The binder covers a surface of strands, loops and a short helical stretch, where charged side chains lie among hydrophobic ones. This surface belongs to a flowering-plant protein containing the N-terminal PH domain of FACT complex subunit SSRP1/POB3.

Target sequence: MLCLVAMEIRGRKNPGQLKIFSGGILWKKQGGGKAVEVDKADIVGVTWMKVPKTNQLGVQIKDGLYYKFIGFRDQDVTSLTNYFQNTCGLTPAEKQLSVSGRNWGEVDLSGQ

Starting design, a helical minibinder of 89 residues: SEEELRDMEEYAREFLEDIVREYLVPVIRRYRRNRRLRARLFEELLEILAEAFREVYSEELIRRYPREFRRRFRRVFREIFEREVRRLQ

Predicted complex (target, then binder):
């Protein structure tokens, strides 16, 4: 399975490709020059965040490293959730972007 | 660096355009005709959106340049907000 997703490095989006396999995940920067390979045994947690148009994946590593990937389609979320559950023994957490959970109908400035 | 701040500003613009289109059109429409209430809406939304942006962008960069972040984020949001107000007139 191959996903076209950016990895965030110090606040900058780096487009690339994420591949999953039985031993873990591999991300390669578009155009070369950087690759990140993570052994599944080193992953201690994963988190999905739904944002407008796309999804973000956070991958927590046992040594304290944390990787953020950006640009997943909803169908990618389903496939990768199955991978993490079935291959890595991890159930992804879900984090809601604060503005998506807000009731914007409750904003009422008329009585102020 | 200036390059880092420009990358943040570009990301903030994309983020804010998506958020306004997805969530904020109805509330902007509700108050668009009252200048005082529209100004209050802008300030309230700005605070909410700045906090939300920290959820999706590097807190390290924002902590390093807090005043530049606030100035650039405010400017970008004002451009988008005023454009939406004009569109809804």
């Amino acid at each position: 399975m191959l996903c076209l997703v950016a990895m965030e490095i110090r606040g900058r989006k780096n487009p690339g490709q994420l591949k999953i396999f039985s031993g873990g995940i591999l991300w390669k920067k578009q155009g070369g020059g950087k690759a990140v390979e993570v052994d599944k045994a080193d992953i201690v947690g994963v988190t999905w965040m739904k944002v407008p148009k796309t999804n973000q994946l956070g991958v927590q590593i046992k040594d304290g490293l944390y990787y953020k990937f950006i640009g997943f389609r909803d169908q990618d979320v389903t496939s990768l959730t199955n991978y993490f559950q079935n291959t890595c023994g991890l159930t992804p957490a879900e984090k809601q972007l604060s503005v998506s959970g807000r009731n914007w109908g409750e904003v009422d400035l008329s009585g102020q | 660096s200036e390059e880092e701040l420009r990358d943040m500003e570009e990301y903030a613009r994309e983020f804010l355009e998506d958020i306004v289109r997805e969530y904020l059109v109805p509330v902007i429409r509700r108050y668009r005709r009252n200048r005082r209430l529209r100004a209050r809406l802008f300030e309230e939304l700005l605070e909410i959106l700045a906090e939300a942006f920290r959820e999706v962008y590097s807190e390290e960069l924002i902590r390093r340049y807090p005043r530049e972040f606030r100035r650039r984020f405010r400017r970008v949001f004002r451009e988008i907000f005023e454009r939406e107000v004009r569109r809804l007139q």

All structures and outcomes here are computed predictions, untested by experiment. Each trial mutates the baseline, meaning the best design so far. Residues are the binder's unless assigned to the target.

Q: Do Y to D at position 31, E to S at 55 and S to N at 58 affect binding?

A: They seem to: predicted binding weakens greatly. In the baseline, Y31 hydrogen-bonds to target V107, D108 and L109, while E55 lies against target L97 and hydrogen-bonds to target S98. S58 only grazes the surface. The variant cannot be placed reliably, perhaps because shorter side chains undermine both anchors. The baseline stays.

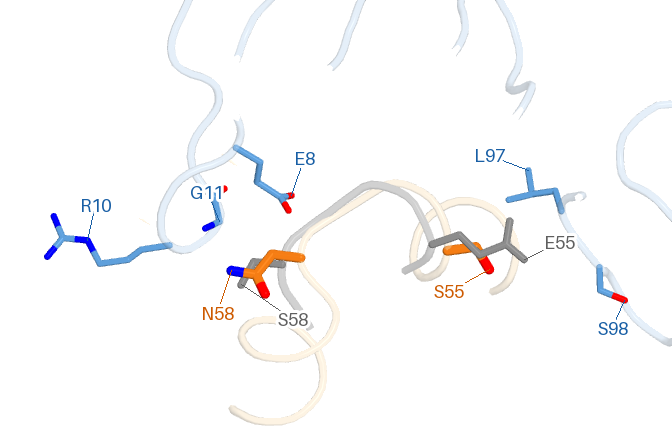
E to S at position 55 and S to N at 58 near target E8, L97 and S98, with old side chains gray, new ones orange and target residues blue. The close-ups each come from a single predicted structure, whose polar contacts are dashed; the text counts only contacts that most of the models share.

Q: Would D to E at position 7, D to R at 18, R to E at 21 and Y to A at 23 tighten or loosen the grip?

A: Loosen it sharply, the prediction says, so all are dropped. D7 and D18 form salt bridges with target R12 and K53, respectively, and Y23 rests on target V99, S100 and W104. No clear binding arrangement emerges afterward. Arginine may repel target K53, offsetting any relief from removing the nearby R21, and alanine offers little packing surface.

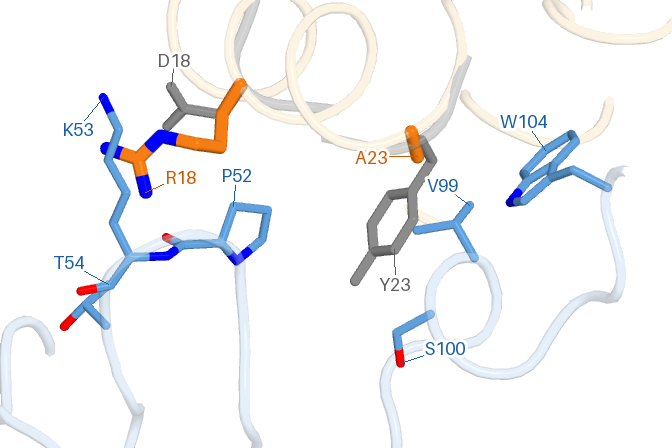
D to R at position 18 and Y to A at 23, overlaid on the baseline pose near target K53 and W104.

Q: How should a variant with E to K at position 14, F to L at 15, R to Y at 30 and E to Q at 55 rank?

A: Far below the baseline in predicted binding, and it is discarded. E14 pairs with target K13, which lysine could repel, and R30 hydrogen-bonds to the backbone of target V107. With the new contacts uncertain, no single mutation can be blamed.

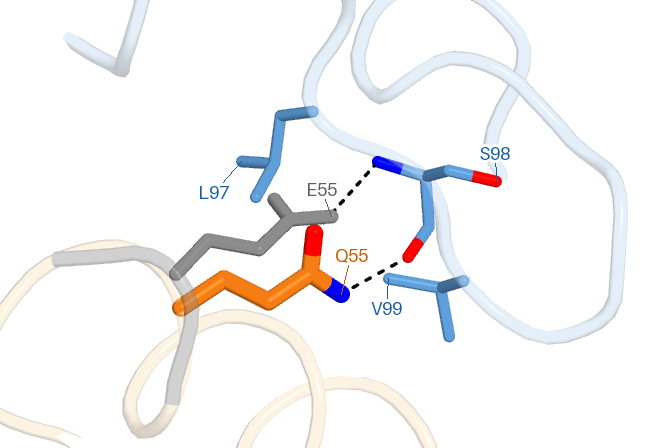
E to Q at position 55, beside target L97, S98 and V99.

Q: Do E to W at position 3, Y to E at 23, V to W at 27 and E to V at 55 make a better binder?

A: No, a far worse one as modelled, and the baseline stands. Tryptophan cannot replace E3's salt bridge to target R12, nor valine E55's side-chain hydrogen bonding. Glutamate at 23 would also bring charge to a largely hydrophobic patch. These are inferences, since the variant has no dependable placement.

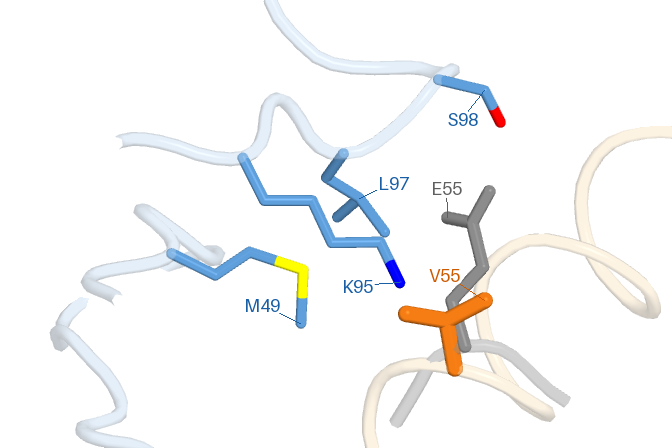
E to V at position 55, near target M49, L97 and S98.

Q: True or false: with E to S at position 55 and V to S at 56, the binder no longer binds as well as the baseline?

A: True, it is predicted to bind less well, and neither mutation is kept. Its position on the target becomes uncertain. Serine may be too short to reach target S98 as E55 does. V56 bonds to target K68 through its backbone, which serine retains, so that contact offers no obvious explanation.

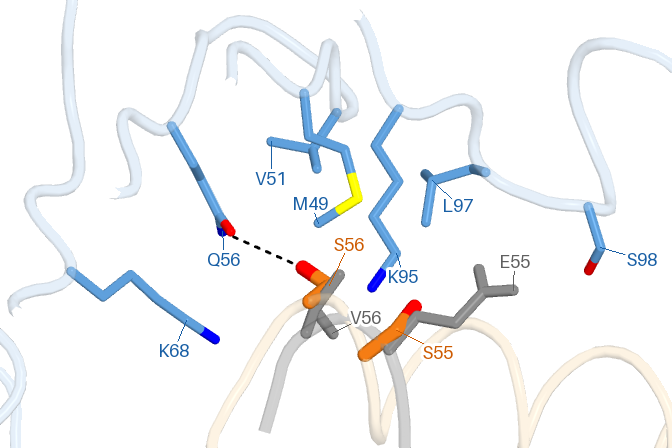
E to S at position 55 and V to S at 56, near target K68, L97 and S98.

Q: Do Y to W at position 23 and L to E at 49 affect binding?

A: Apparently so: computed binding weakens, and the baseline holds. Y23 fits against target V99, S100 and W104, where a larger ring may be crowded. L49 only brushes target V99, but a charge there could disturb hydrophobic packing. The modelled complex is too uncertain to settle which matters.

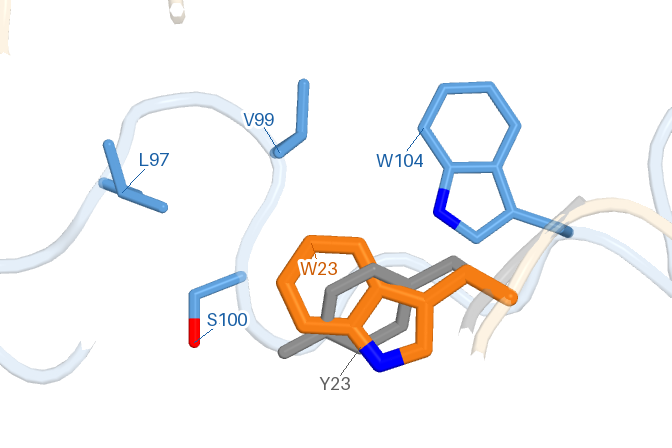
Y to W at position 23, beside target V99, S100 and W104.

Q: Would D to N at position 18, L to I at 41 and E to G at 55 tighten or loosen the grip?

A: Loosen it greatly, by prediction, so none carries forward. No convincing complex emerges. Asparagine lacks the charge D18 offers target K53, isoleucine reshapes a contact with target L109, and glycine removes the side chain facing target S98 while possibly destabilizing the second helix.

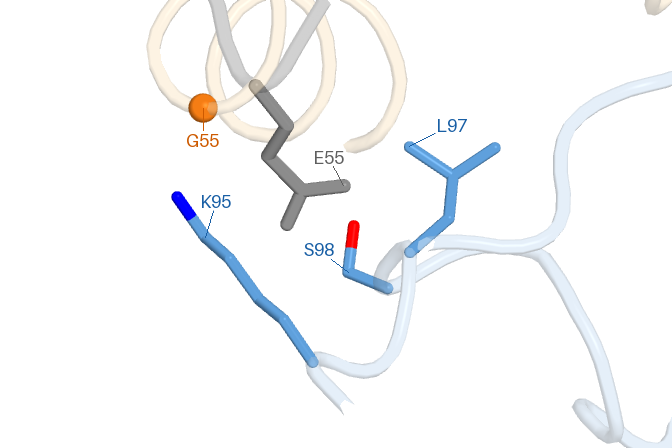
E to G at position 55, near target K95, L97 and S98.

Q: How should a variant with Y to W at position 11 and I to V at 80 rank?

A: Above the baseline in predicted binding, and it takes over. Y11 packs only against target K13, whereas W11 also covers target E8, G11 and I70. Elsewhere, Y57 gains a backbone hydrogen bond to target K68, and Y31 releases target D108. Position 80 makes no consistent contact either way, so the broader ring is the likelier cause, though it is not tested alone.

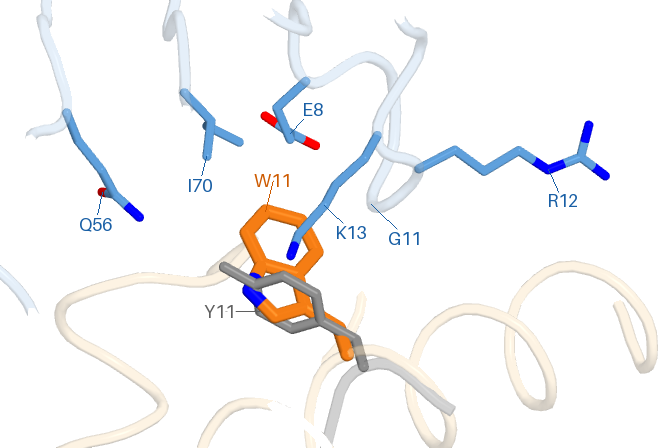
Y to W at position 11, among target E8, G11, K13 and I70.

Q: Do W to Y at position 11 and R to W at 40 make a better binder?

A: No, a much worse one in the prediction, so W11 and R40 remain. Tyrosine falls back to touching target K13 alone. W40 lies against target V107, D108 and L109 but forfeits R40's hydrogen bonds to target Q112. R30 and Y31 also lose their bonds to that loop's backbone. Both mutations may contribute.

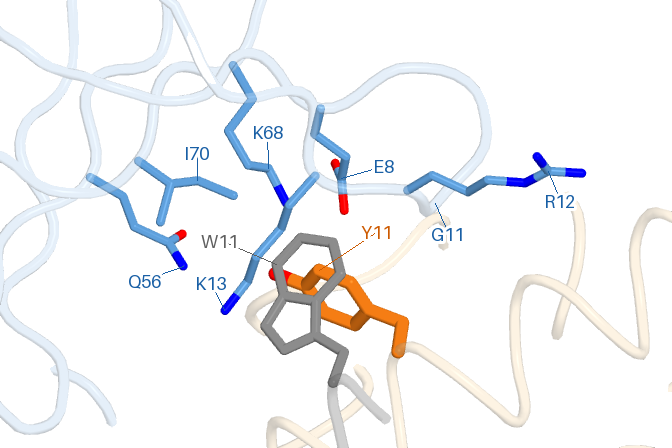
W to Y at position 11, among target E8, G11, K13 and I70.

Q: True or false: with D to W at position 7, Y to Q at 23 and R to Y at 40, binding falls short of the baseline?

A: False; predicted binding improves, and all three are kept. W7 packs against target R12 without the former salt bridge. Q23 gives up target V99 and S100 but adds a hydrogen bond to target W104. Y40 retains packing with target L109 and Q112, without R40's hydrogen bonds. F15, A52 and V56 gain hydrophobic contacts, which may help outweigh the lost polar ones.

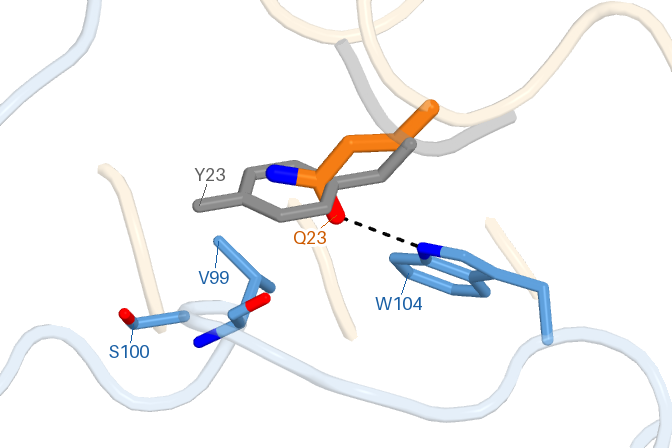
Y to Q at position 23, beside target V99, S100 and W104.

Q: Do R to K at position 36, I to V at 48, E to Q at 55 and L to V at 61 affect binding?

A: They seem to: modelled binding improves, giving a new baseline. K36 loses a bond to target Q112, V48 still meets target R102 and W104, and V61 settles against target R10, which leucine only skims. Q55 preserves E55's contacts, suggesting that reach and hydrogen bonding matter more here than charge. V56 and S58 gain hydrogen bonds to target Q56 and E8, respectively. The smaller side chains may allow closer seating, but credit belongs to the set.

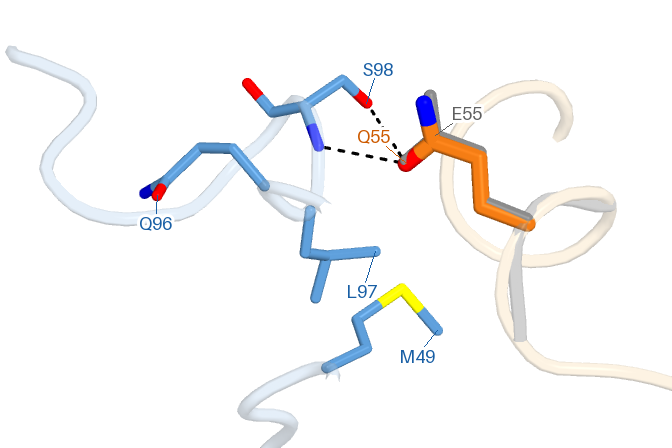
E to Q at position 55, near target M49, L97 and S98.

Q: Would E to D at positions 3 and 14, Y to L at 31 and Y to F at 57 tighten or loosen the grip?

A: Loosen it severely, as computed, leaving the baseline unchanged. Y31 and Y57 hydrogen-bond to the target backbone at V107 and G11, and both replacements lack a hydroxyl. Aspartate at 14 may also fall short of target K13. Without a trustworthy placement, these explanations remain tentative.

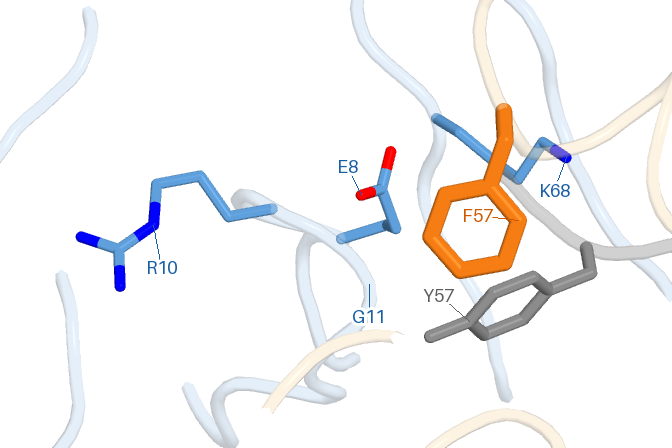
Y to F at position 57, overlaid on the baseline pose near target G11 and K68.

Q: How should a variant with D to L at position 18, Q to N at 23, Y to E at 40 and S to G at 58 rank?

A: Far below the baseline in expected binding, so it is set aside. Its contacts are unresolved, but leucine cannot form D18's salt bridge to target K53, and asparagine may not reach target W104. Also gone are Y40's ring against target L109 and S58's hydroxyl beside target E8.

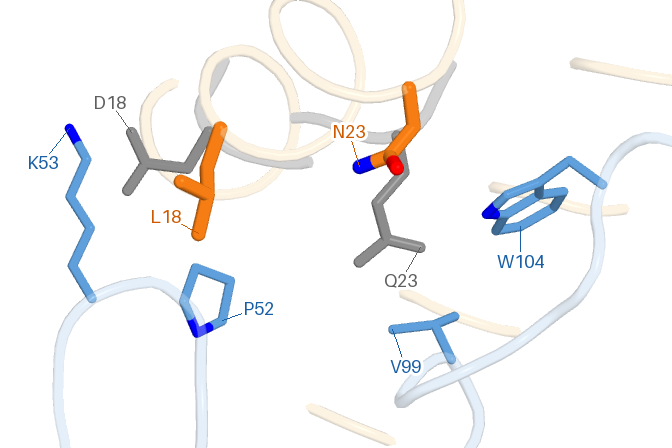
Q to N at position 23 and D to L at 18, overlaid on the baseline pose near target K53 and W104.

Q: Do E to K at position 4, V to R at 48, E to A at 51 and Q to Y at 55 make a better binder?

A: No, predicted binding is far worse, and none is retained. E4 pairs with target R10 and V48 touches target R102, so both replacements could bring positive charges together. Tyrosine may fit poorly where Q55 bonds to target S98, while E51 has little contact to lose. No reliable structure confirms this reasoning.

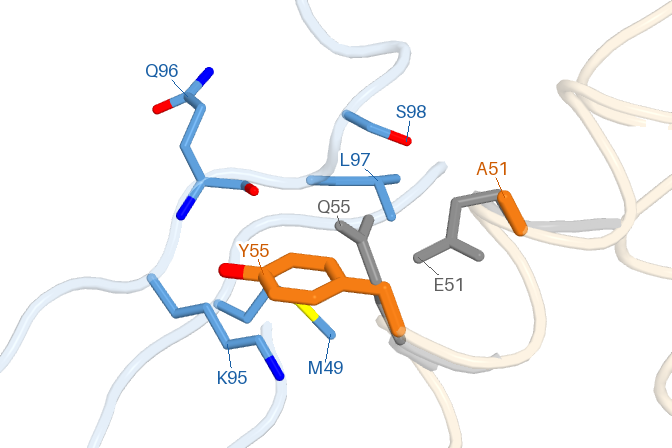
Q to Y at position 55 and E to A at 51, overlaid on the baseline pose near target L97 and S98.

Q: True or false: with E to D at position 14, F to Y at 15, E to R at 44 and L to F at 45, binding falls short of the baseline?

A: True, by a wide predicted margin, so the baseline stays. D14 loses the salt bridge to target K13, and R44 puts positive charge near target R102. Y15 and F45 maintain contact with target P52 and W104, respectively, making electrostatics a plausible cause, although some packing is lost elsewhere too.

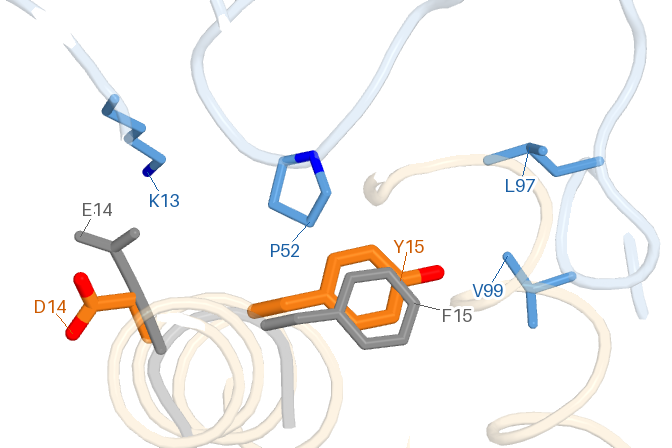
F to Y at position 15 and E to D at 14, near target K13 and P52.

Q: Do L to Y at position 24, K to E at 36, E to N at 44 and Q to M at 55 affect binding?

A: They appear to: predicted binding weakens greatly, and they are dropped. The variant finds no well-defined position. Tyrosine may crowd the spot where L24 meets target W104, and methionine lacks Q55's amide for bonding to target S98. Positions 36 and 44 have little or no baseline contact to explain the loss.

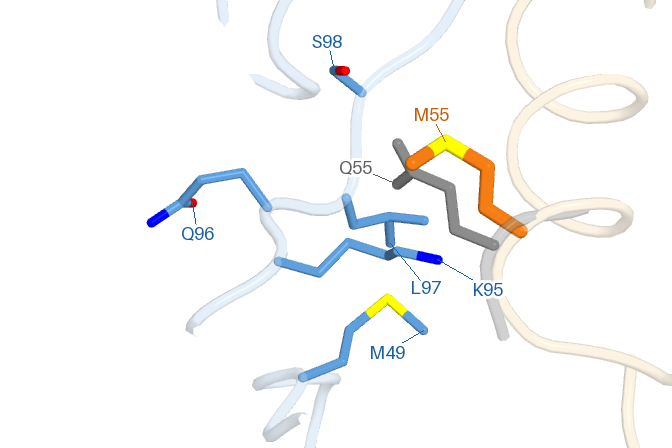
Q to M at position 55, near target M49, L97 and S98.

The best design comes from the eleventh trial and is predicted to bind far better than the start. It carries W7, W11, Q23, K36, Y40, V48, Q55, V61 and V80.

Final sequence: SEEELRWMEEWAREFLEDIVREQLVPVIRRYRRNRKLRAYLFEELLEVLAEAFRQVYSEEVIRRYPREFRRRFRRVFREVFEREVRRLQ

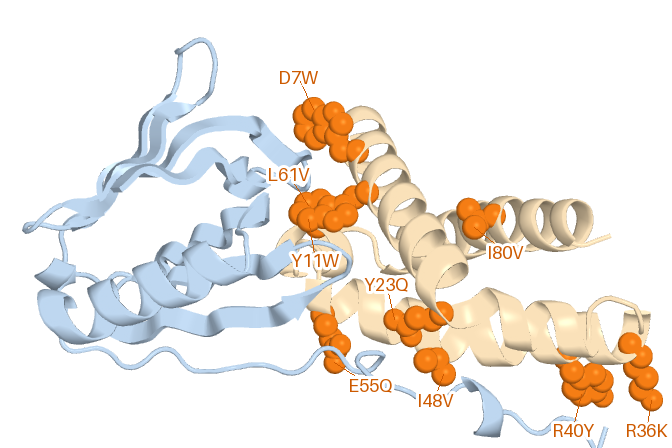
The final complex, with the target pale blue, the binder pale orange and side chains that differ from the start as orange spheres.

The predictions favor broad aromatic side chains at binder positions 7 and 11, against target R10 to K13, and hydrophobic ones at 24, 45 and 48 around target W104, with Q23 adding a hydrogen bond. They favor glutamine or glutamate at 55 for target S98, tyrosines at 31 and 57 for the target backbone, and L37 and Y40 against target L109. Acidic E4, E14 and D18 complement target R10, K13 and K53.

Because mutations come in groups, each preference is an inference. On that evidence, the predictions argue against shortening the side chains at 14 or 55, stripping hydrogen-bonding groups from 31, 55 or 57, and placing positive charge opposite the target's lysines and arginines.